# Antibody Fv variants against an EthD domain-containing protein

The target, an EthD domain-containing protein: MYRLIVCYGHPDSRTAFDQYYHSTHRPLADKIPGVRQWHAGKCTTPDGSKPPYYLVAELVFDSKHAMEAGLASPEGQAAAADIDNFATGGVTMLITDDWTTADSRESR

The starting Fv (chains H: and L:, each numbered sequentially; target residues take no prefix): VH: QVQLVQSGAEVKKPGASVKVSCKAFGYTFTFYQIHWVRQAPGQGLEWVGWIEPFVSVTRYAQKFQGRVTMTRDTSISTAYMELSRLRSDDTAVYYCARAEIGRGASFRSWGQGTMVTVSS VL: DIQMTQSPSSVSASVGDRVTIACQASQYINIKLNWYQQRPGKAPQLLIYKASNLYSGVPSRFSGSGSGTDFTLTINSLQPEDFATYYCQQNLNQIYTFGGGTKLEIK

Here is the predicted structure of the unmutated complex.
Amino acid sequence: MYRLIVCYGHPDSRTAFDQYYHSTHRPLADKIPGVRQWHAGKCTTPDGSKPPYYLVAELVFDSKHAMEAGLASPEGQAAAADIDNFATGGVTMLITDDWTTADSRESR
Amino acid sequence: QVQLVQSGAEVKKPGASVKVSCKAFGYTFTFYQIHWVRQAPGQGLEWVGWIEPFVSVTRYAQKFQGRVTMTRDTSISTAYMELSRLRSDDTAVYYCARAEIGRGASFRSWGQGTMVTVSS
Amino acid sequence: DIQMTQSPSSVSASVGDRVTIACQASQYINIKLNWYQQRPGKAPQLLIYKASNLYSGVPSRFSGSGSGTDFTLTINSLQPEDFATYYCQQNLNQIYTFGGGTKLEIK
């Protein structure tokens, strides 16, 4: 599995970010071809200190090729362009390539 | 801090091509579009196009379709603009600029500009 | 591509004056409009994004207004450093167009 990890910085207005993300951005991102799973969550830290990011989203693809095709598509480009409308705290993107999915019965 | 450093001035004859470079510092190059904007002597600003460096998606102003190619080399954080079949009215300063995120996709960080002179 | 008509093309004013610069789009662009200042021999500098938002560090004497097709940059109480050329720029659908510029000169 190939994953695009989108880390959003702390926005100027949390209320405006949350409303736009839920009502507008997420529906656009749902149209990106090749996304197997979409996950997002607000960040906390184990000790309750301020996390470096406000919200982290994760888009899961079958392969590097599937991710590149999804992001290059009109839908991928529209979703990427939409980030500017709400991401006032900036964005950091990471890519991970899963090693293997371990069987839950295997040694840890 | 963000910095964009461009290649040096070029003098070209009509019909030739020019390739201008823009090296990025102080941020993750693949996360931001690089735009190219030119300005002929005594004239206004003119948008040429952008490249999204992660997947190399490009968009060009209609005026430049067929003559401009934007590329990048992510290993050295560098964007390129190549303009072919040069004419005297392509004489201009060519800027690269980074589109901001969360600020109207506006241009806060600009390169120093590259003078391209097309003369016979 | 969307055409941007900027007026006036030049204006003469004195320190302390109020100046208004207009920009008109050939079609509806919502608030997808940015304003730049350019001094001779320098790259442009961002003043205002999304029609009315003042960029960090820009003096409060600058303001922007408008939506749709008609936009205004206002400079209250001109300072000597404000004598420059001003450009509007639209970016609807990730296609960018600059206005023709307004040269602000000392009277």
């Amino acid at each position: 599995m190939y994953r695009l990890i989108v880390c959003y910085g702390h926005p100027d207005s949390r209320t405006a970010f949350d409303q736009y993300y839920h009502s507008t951005h997420r529906p656009l991102a749902d149209k990106i071809p090749g996304v197997r799973q979409w996950h997002a969550g607000k960040c906390t830290t184990p000790d309750g200190s301020k996390p470096p990011y406000y919200l982290v989203a994760e888009l899961v693809f079958d392969s590097k090729h599937a991710m590149e095709a999804g992001l290059a598509s009109p839908e991928g480009q529209a979703a990427a362009a939409d980030i500017d409308n709400f991401a006032t705290g900036g964005v950091t993107m990471l890519i991970t390539d899963d090693w293997t999915t371990a069987d839950s019965r295997e040694s840890r | 801090q963000v910095q964009l450093v461009q290649s040096g001035a070029e003098v070209k004859k009509p019909g030739a091509s020019v390739k201008v470079s823009c090296k990025a510092f102080g941020y993750t190059f693949t996360f931001y579009q690089i735009h190219w904007v030119r300005q002929a002597p005594g004239q206004g600003l003119e948008w040429v196009g952008w490249i999204e460096p992660f997947v190399s998606v490009t968009r060009y102003a209609q005026k430049f379709q067929g003559r401009v190619t934007m590329t990048r080399d992510t290993s050295i954080s560098t964007a390129y603009m190549e303009l072919s079949r040069l004419r005297s009215d392509d004489t201009a300063v060519y800027y690269c600029a980074r589109a901001e995120i969360g600020r109207g996709a506006s241009f806060r960080s600009w390169g120093q500009g590259t003078m391209v002179t097309v003369s016979s | 591509d969307i055409q941007m008509t900027q007026s006036p093309s030049s204006v003469s004013a004195s320190v302390g004056d109020r100046v208004t610069i207009a920009c008109q789009a050939s079609q509806y662009i919502n608030i997808k409009l940015n304003w730049y200042q350019q001094r001779p021999g320098k790259a442009p500098q961002l003043l205002i994004y999304k029609a009315s938002n003042l960029y960090s560090g820009v003096p409060s004497r600058f303001s922007g207004s408008g939506s749709g097709t008609d936009f205004t940059l206002t400079i209250n109480s001109l300072q000597p450093e404000d004598f420059a050329t001003y450009y509007c720029q639209q970016n609807l659908n990730q296609i960018y167009t600059f206005g023709g510029g307004t040269k602000l000169e000392i009277k």

All structures and effects on binding described here were computed, and none was measured in an experiment.

## 1. H:A105Y

H:A105Y, in CDR-H3, was predicted to diminish binding relative to the starting design, which remained the current lead. The alanine had hydrogen-bonded to D84 through its backbone. Tyrosine could in principle do the same, so its side chain may have fitted poorly, but the candidate could not be placed reliably on the target.

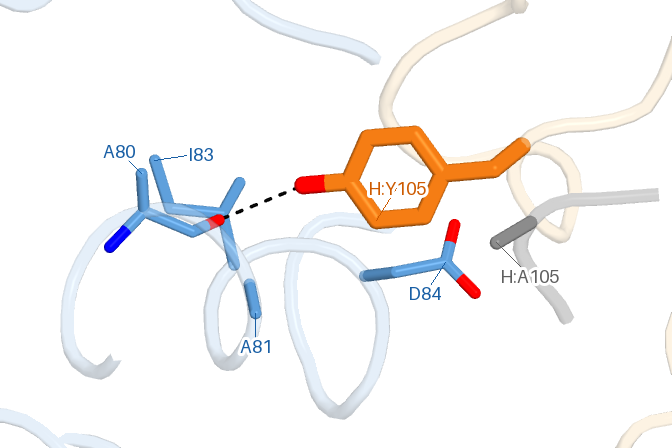
H:A105Y beside A80, A81, I83 and D84, with the old side chain gray, the new one orange and target residues blue. Each close-up shows one of several predicted models, with close polar atoms joined by dashes; the description keeps to bonds found in a majority of the models.

## 2. H:R103L

Computed binding went down with H:R103L, and the mutation was dropped. This CDR-H3 arginine had formed a salt bridge with D12 and a hydrogen bond to the backbone of T88, while its own backbone bonded to D84. Leucine has neither the charge nor the side-chain donors for that polar site, which probably explains why no convincing complex emerged.

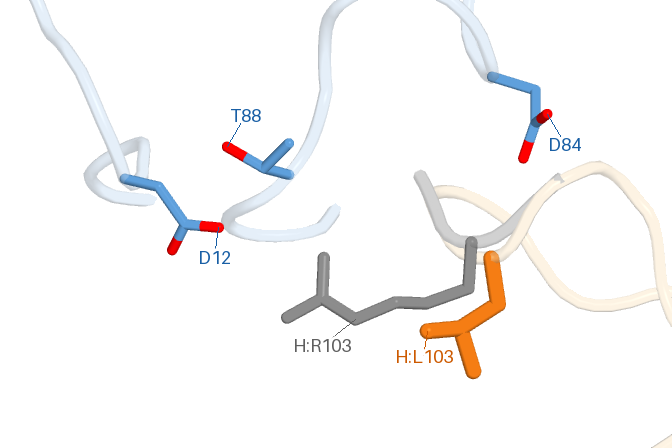
H:R103L with D12, D84 and T88.

## 3. H:A105F, L:Q94M, L:Y96F

Combining H:A105F with the CDR-L3 mutations L:Q94M and L:Y96F left predicted binding about level, so the current lead stood. H:F105 lay against A81 and D84 but lacked the alanine's backbone bond, and L:K50 gained packing against D84. L:M94 touched A81 as the glutamine had, while neither ring at L:96 engaged the target steadily. New packing may have offset the lost bond; in this combination, at least, an aromatic ring fitted at H:105.

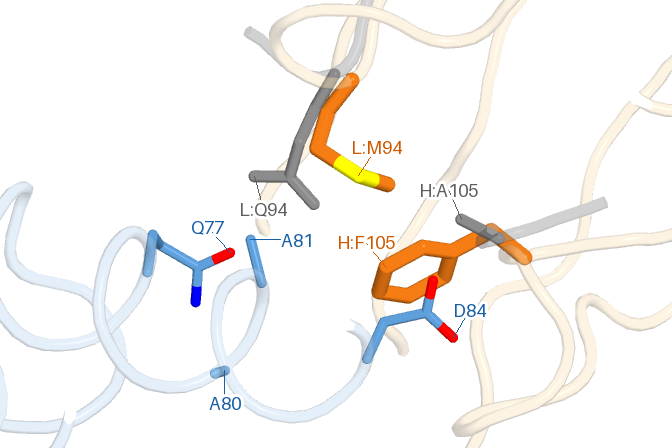
H:A105F and L:Q94M near Q77, A80, A81 and D84.

## 4. H:F54T

The CDR-H2 mutation H:F54T sent computed binding sharply down and was not kept. The phenylalanine had rested on a hydrophobic patch made of M67, L71 and I95. With threonine, the binding mode became uncertain. A short, polar, β-branched side chain was presumably a poor cover for that surface.

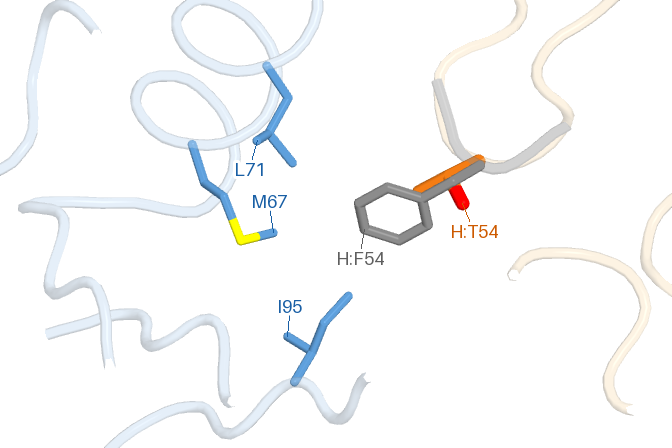
H:F54T overlaid on the earlier design's pose, with M67, L71 and I95.

## 5. H:F31I, H:V55A, H:R103A

Together, H:F31I, H:V55A and H:R103A were predicted to diminish binding greatly, leaving the current lead unchanged. H:F31 in CDR-H1 had contacted M93, H:V55 in CDR-H2 had sat against the helical residues E68, L71 and A72, and H:R103 had engaged D12, D84 and T88. Shrinking side chains in every heavy-chain CDR may have removed too much support, but no dependable structure resulted and the blame could not be divided.

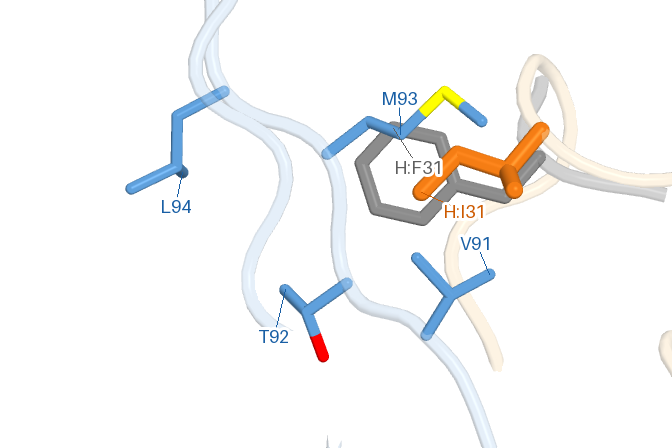
H:F31I superposed on the earlier design's pose, beside V91, T92, M93 and L94.

## 6. H:F31I, H:A105M

Pairing H:F31I with H:A105M was predicted to boost binding, and this candidate became the current lead. At H:31, contact shifted along the target strand from M93 to V91 and T92. H:M105 retained the backbone bond to D84 and also packed against that residue. A flexible methionine may add contact without disturbing the loop, although neither mutation was tested alone.

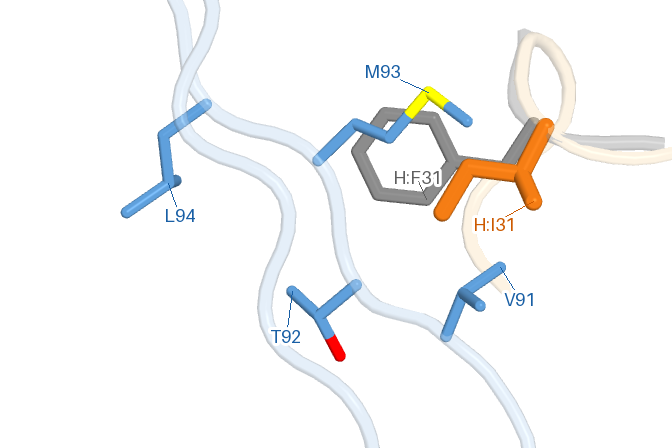
H:F31I alongside the target segment from V91 to L94.

## 7. H:F54I

With H:F54I, computed binding fell steeply, and the phenylalanine stayed. In the current lead its ring lay against L4, L71 and I95. Isoleucine only grazed E68, L71 and I95, and nearby H:V57 lost its contact with Q77. Hydrophobicity alone was apparently insufficient; the β-branching that isoleucine shares with threonine may have suited this loop position badly.

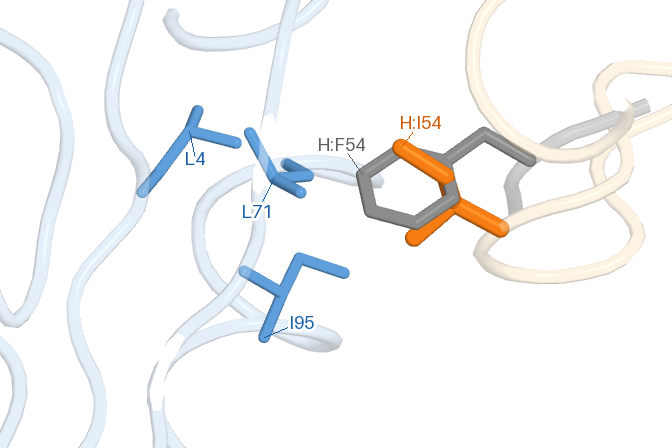
H:F54I with L4, L71 and I95.

## 8. H:R103K, H:M105Y, L:Q94M

The candidate carrying H:R103K, H:M105Y and L:Q94M showed a large drop in predicted binding and was set aside. Its placement was too uncertain to trace the former contacts with D12, A81, D84 and T88. Lysine keeps arginine's charge but lacks its broad hydrogen-bonding group, and tyrosine at H:105 had already been unfavorable alone, so either could have contributed.

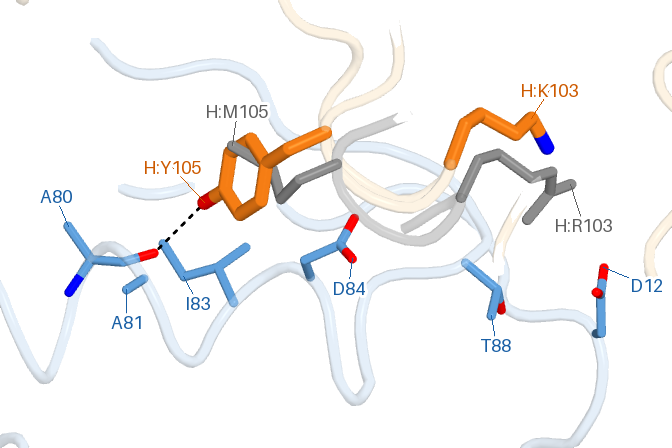
H:M105Y and H:R103K amid D12, A81, I83, D84 and T88.

## 9. H:V55L, L:Q94R

H:V55L with L:Q94R was predicted to diminish binding severely, and neither was carried forward. The valine had fitted against E68, L71 and A72, and the glutamine against A81. Both sites faced helical surfaces that may have left little room for larger side chains, though the model gave no trustworthy arrangement in which to check this.

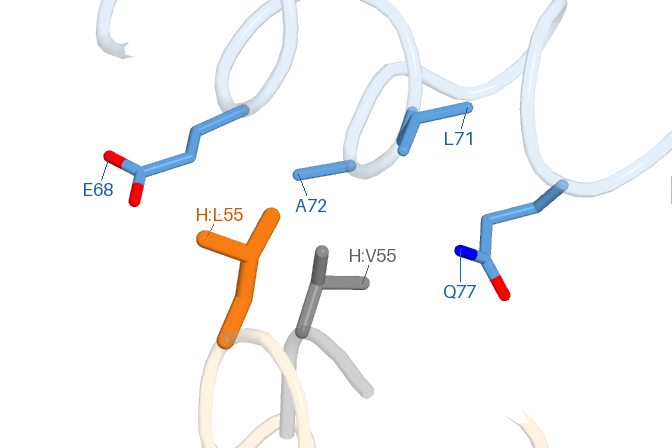
H:V55L next to E68, L71, A72 and Q77.

## 10. H:G102Y

Computed binding went far down with H:G102Y, so the glycine was retained. Its backbone had hydrogen-bonded to D84, whereas the tyrosine candidate found no well-defined position on the target. Glycine permits tight turns and close approach, and CDR-H3 probably needed one or both to present its backbone to the aspartate.

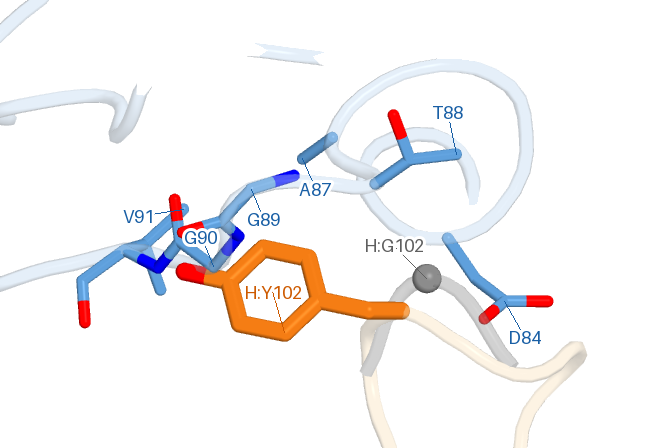
H:G102Y laid onto the earlier design's pose, with D84 and the stretch from A87 to V91.

## 11. H:I31F, H:E52D, H:F54L

With H:I31F, H:E52D and H:F54L, computed binding went up, and all three joined H:M105 in the current lead. The restored H:F31 lay across M93, L94 and I95, whereas isoleucine had touched V91 and T92. In CDR-H2, H:D52 hydrogen-bonded to Q77 where the longer glutamate had held no steady contact, suggesting that the shorter side chain placed its carboxylate better. L:K50 also gained packing against D84.

There were apparent costs: H:L54 only brushed L71 and I95, giving up the ring's fuller packing, and H:R103 lost its salt bridge to D12. Leucine, which branches farther from the backbone, may have been easier to accommodate than isoleucine or threonine. Equally, the other mutations may have paid for it.

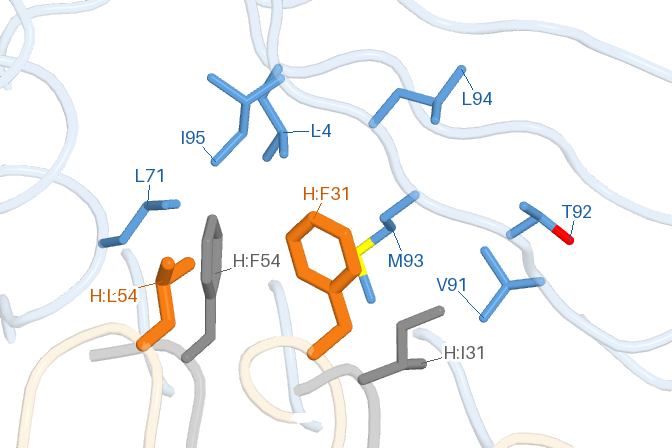
H:I31F and H:F54L with L4, L71 and the segment from V91 to I95.

## 12. H:R103N, H:G104K, L:K32Y

The combination of H:R103N, H:G104K and L:K32Y was predicted to diminish binding by a wide margin and was discarded. H:R103 and H:G104 had both offered backbone bonds to D84, the arginine had also bonded to the T88 backbone, and L:K32 in CDR-L1 had hydrogen-bonded to N85. No reliable complex was obtained. Disruption of this polar cluster was a plausible cause, with the individual effects unresolved.

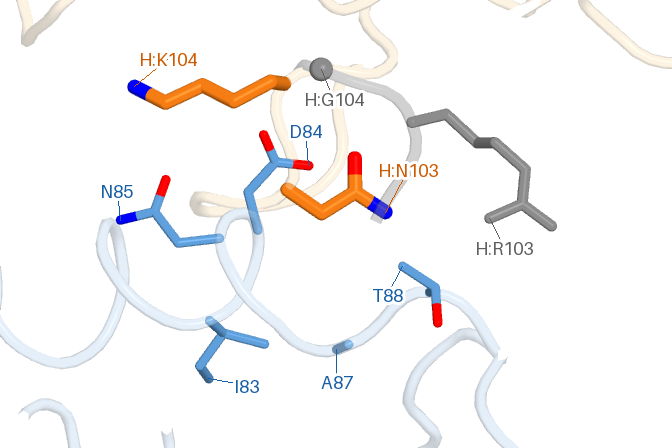
H:R103N and H:G104K mapped onto the earlier design's pose, near I83, D84, N85, A87 and T88.

## 13. H:F31I, H:M105R

Predicted binding declined with H:F31I and H:M105R, and the current lead held. H:I31 kept M93 but no longer reached L94 or I95. H:R105 preserved the methionine's interactions with D84, adding packing against A81 and a hydrogen bond to the A80 backbone. Lost strand coverage or the cost of partly burying a charge may have outweighed those additions.

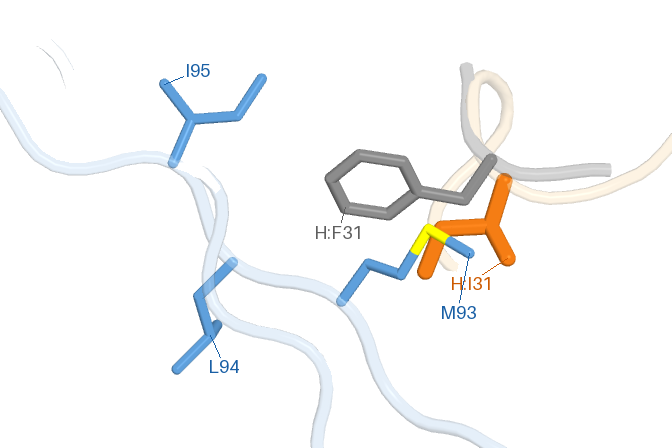
H:F31I beside M93, L94 and I95.

## 14. H:T30A

H:T30A, in CDR-H1, was predicted to boost binding and entered the current lead. Neither threonine nor alanine made steady contact with the target, so the contacts did not explain the gain. An indirect effect on neighboring H:F31 was possible but not shown.

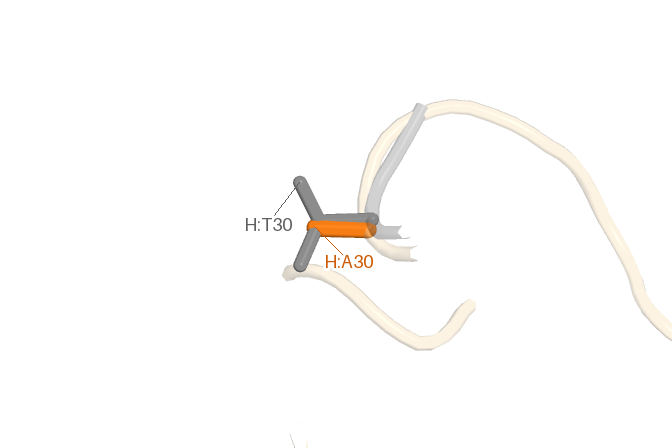
H:T30A, with no target residue close enough to be drawn.

## 15. H:D52S, H:I101V

Computed binding went down with H:D52S and H:I101V, and the pair was not adopted. Serine lost the aspartate's hydrogen bond to Q77, while valine in CDR-H3 still touched I83 and V91 as isoleucine had. The missing bond was the more visible explanation, although the smaller valine could also have packed less fully.

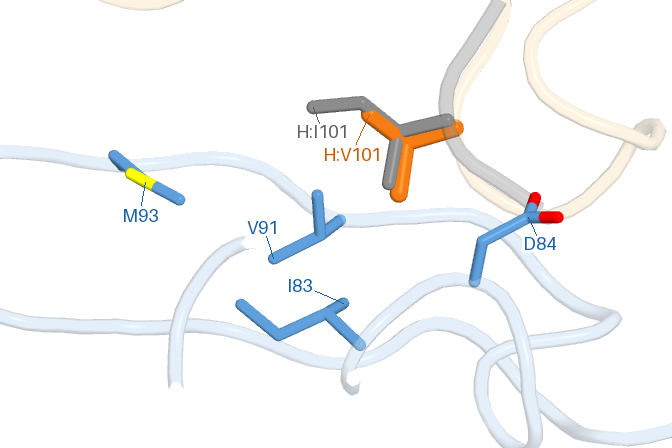
H:I101V among I83, D84, V91 and M93.

## The final design and what the predictions favored

Candidate 14 was the best overall: VH: QVQLVQSGAEVKKPGASVKVSCKAFGYTFAFYQIHWVRQAPGQGLEWVGWIDPLVSVTRYAQKFQGRVTMTRDTSISTAYMELSRLRSDDTAVYYCARAEIGRGMSFRSWGQGTMVTVSS VL: DIQMTQSPSSVSASVGDRVTIACQASQYINIKLNWYQQRPGKAPQLLIYKASNLYSGVPSRFSGSGSGTDFTLTINSLQPEDFATYYCQQNLNQIYTFGGGTKLEIK

It differed from the start by H:T30A, H:E52D, H:F54L and H:A105M. Its predicted binding was far higher, and its interface was modelled with confidence.

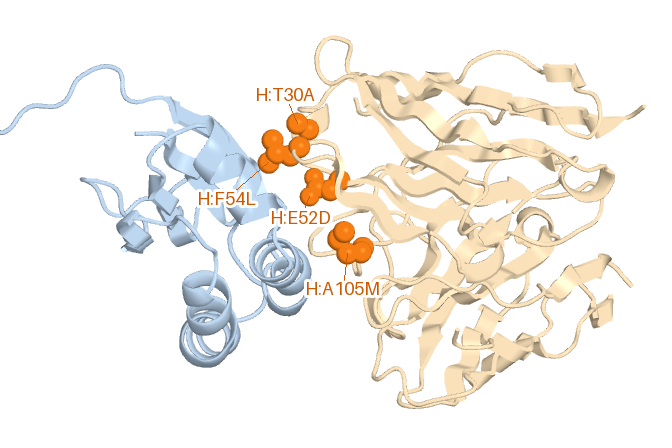
The whole final complex, with the target pale blue, the binder pale orange and the side chains that differ from the start as orange spheres.

The predictions favored a polar grip centered on D84. The backbone from H:G102 through H:M105 bonded to this aspartate, supported by L:K50 at its backbone and L:K32 at N85. The preferred loop kept glycine at H:102 and H:104, though only the former was tested alone, and had a flexible, uncharged methionine at H:105. Arginine at H:103 reached the T88 backbone, and every candidate replacing it fared worse, even though its D12 salt bridge was absent from the final model.

Around that center, the models favored fitted nonpolar side chains: phenylalanine at H:31 over M93 to I95, isoleucine at H:101 against I83 and V91, and compact valines at H:55 and H:57 on the helical surface. A short acid at H:52 paired with Q77, L:Q94 rested on A81, and alanine was preferred to threonine at H:30. H:54 accepted phenylalanine or, alongside other mutations, leucine. The clearest things to avoid were β-branched residues at H:54, a bulky ring at H:102, loss of the H:103 arginine and tyrosine at H:105.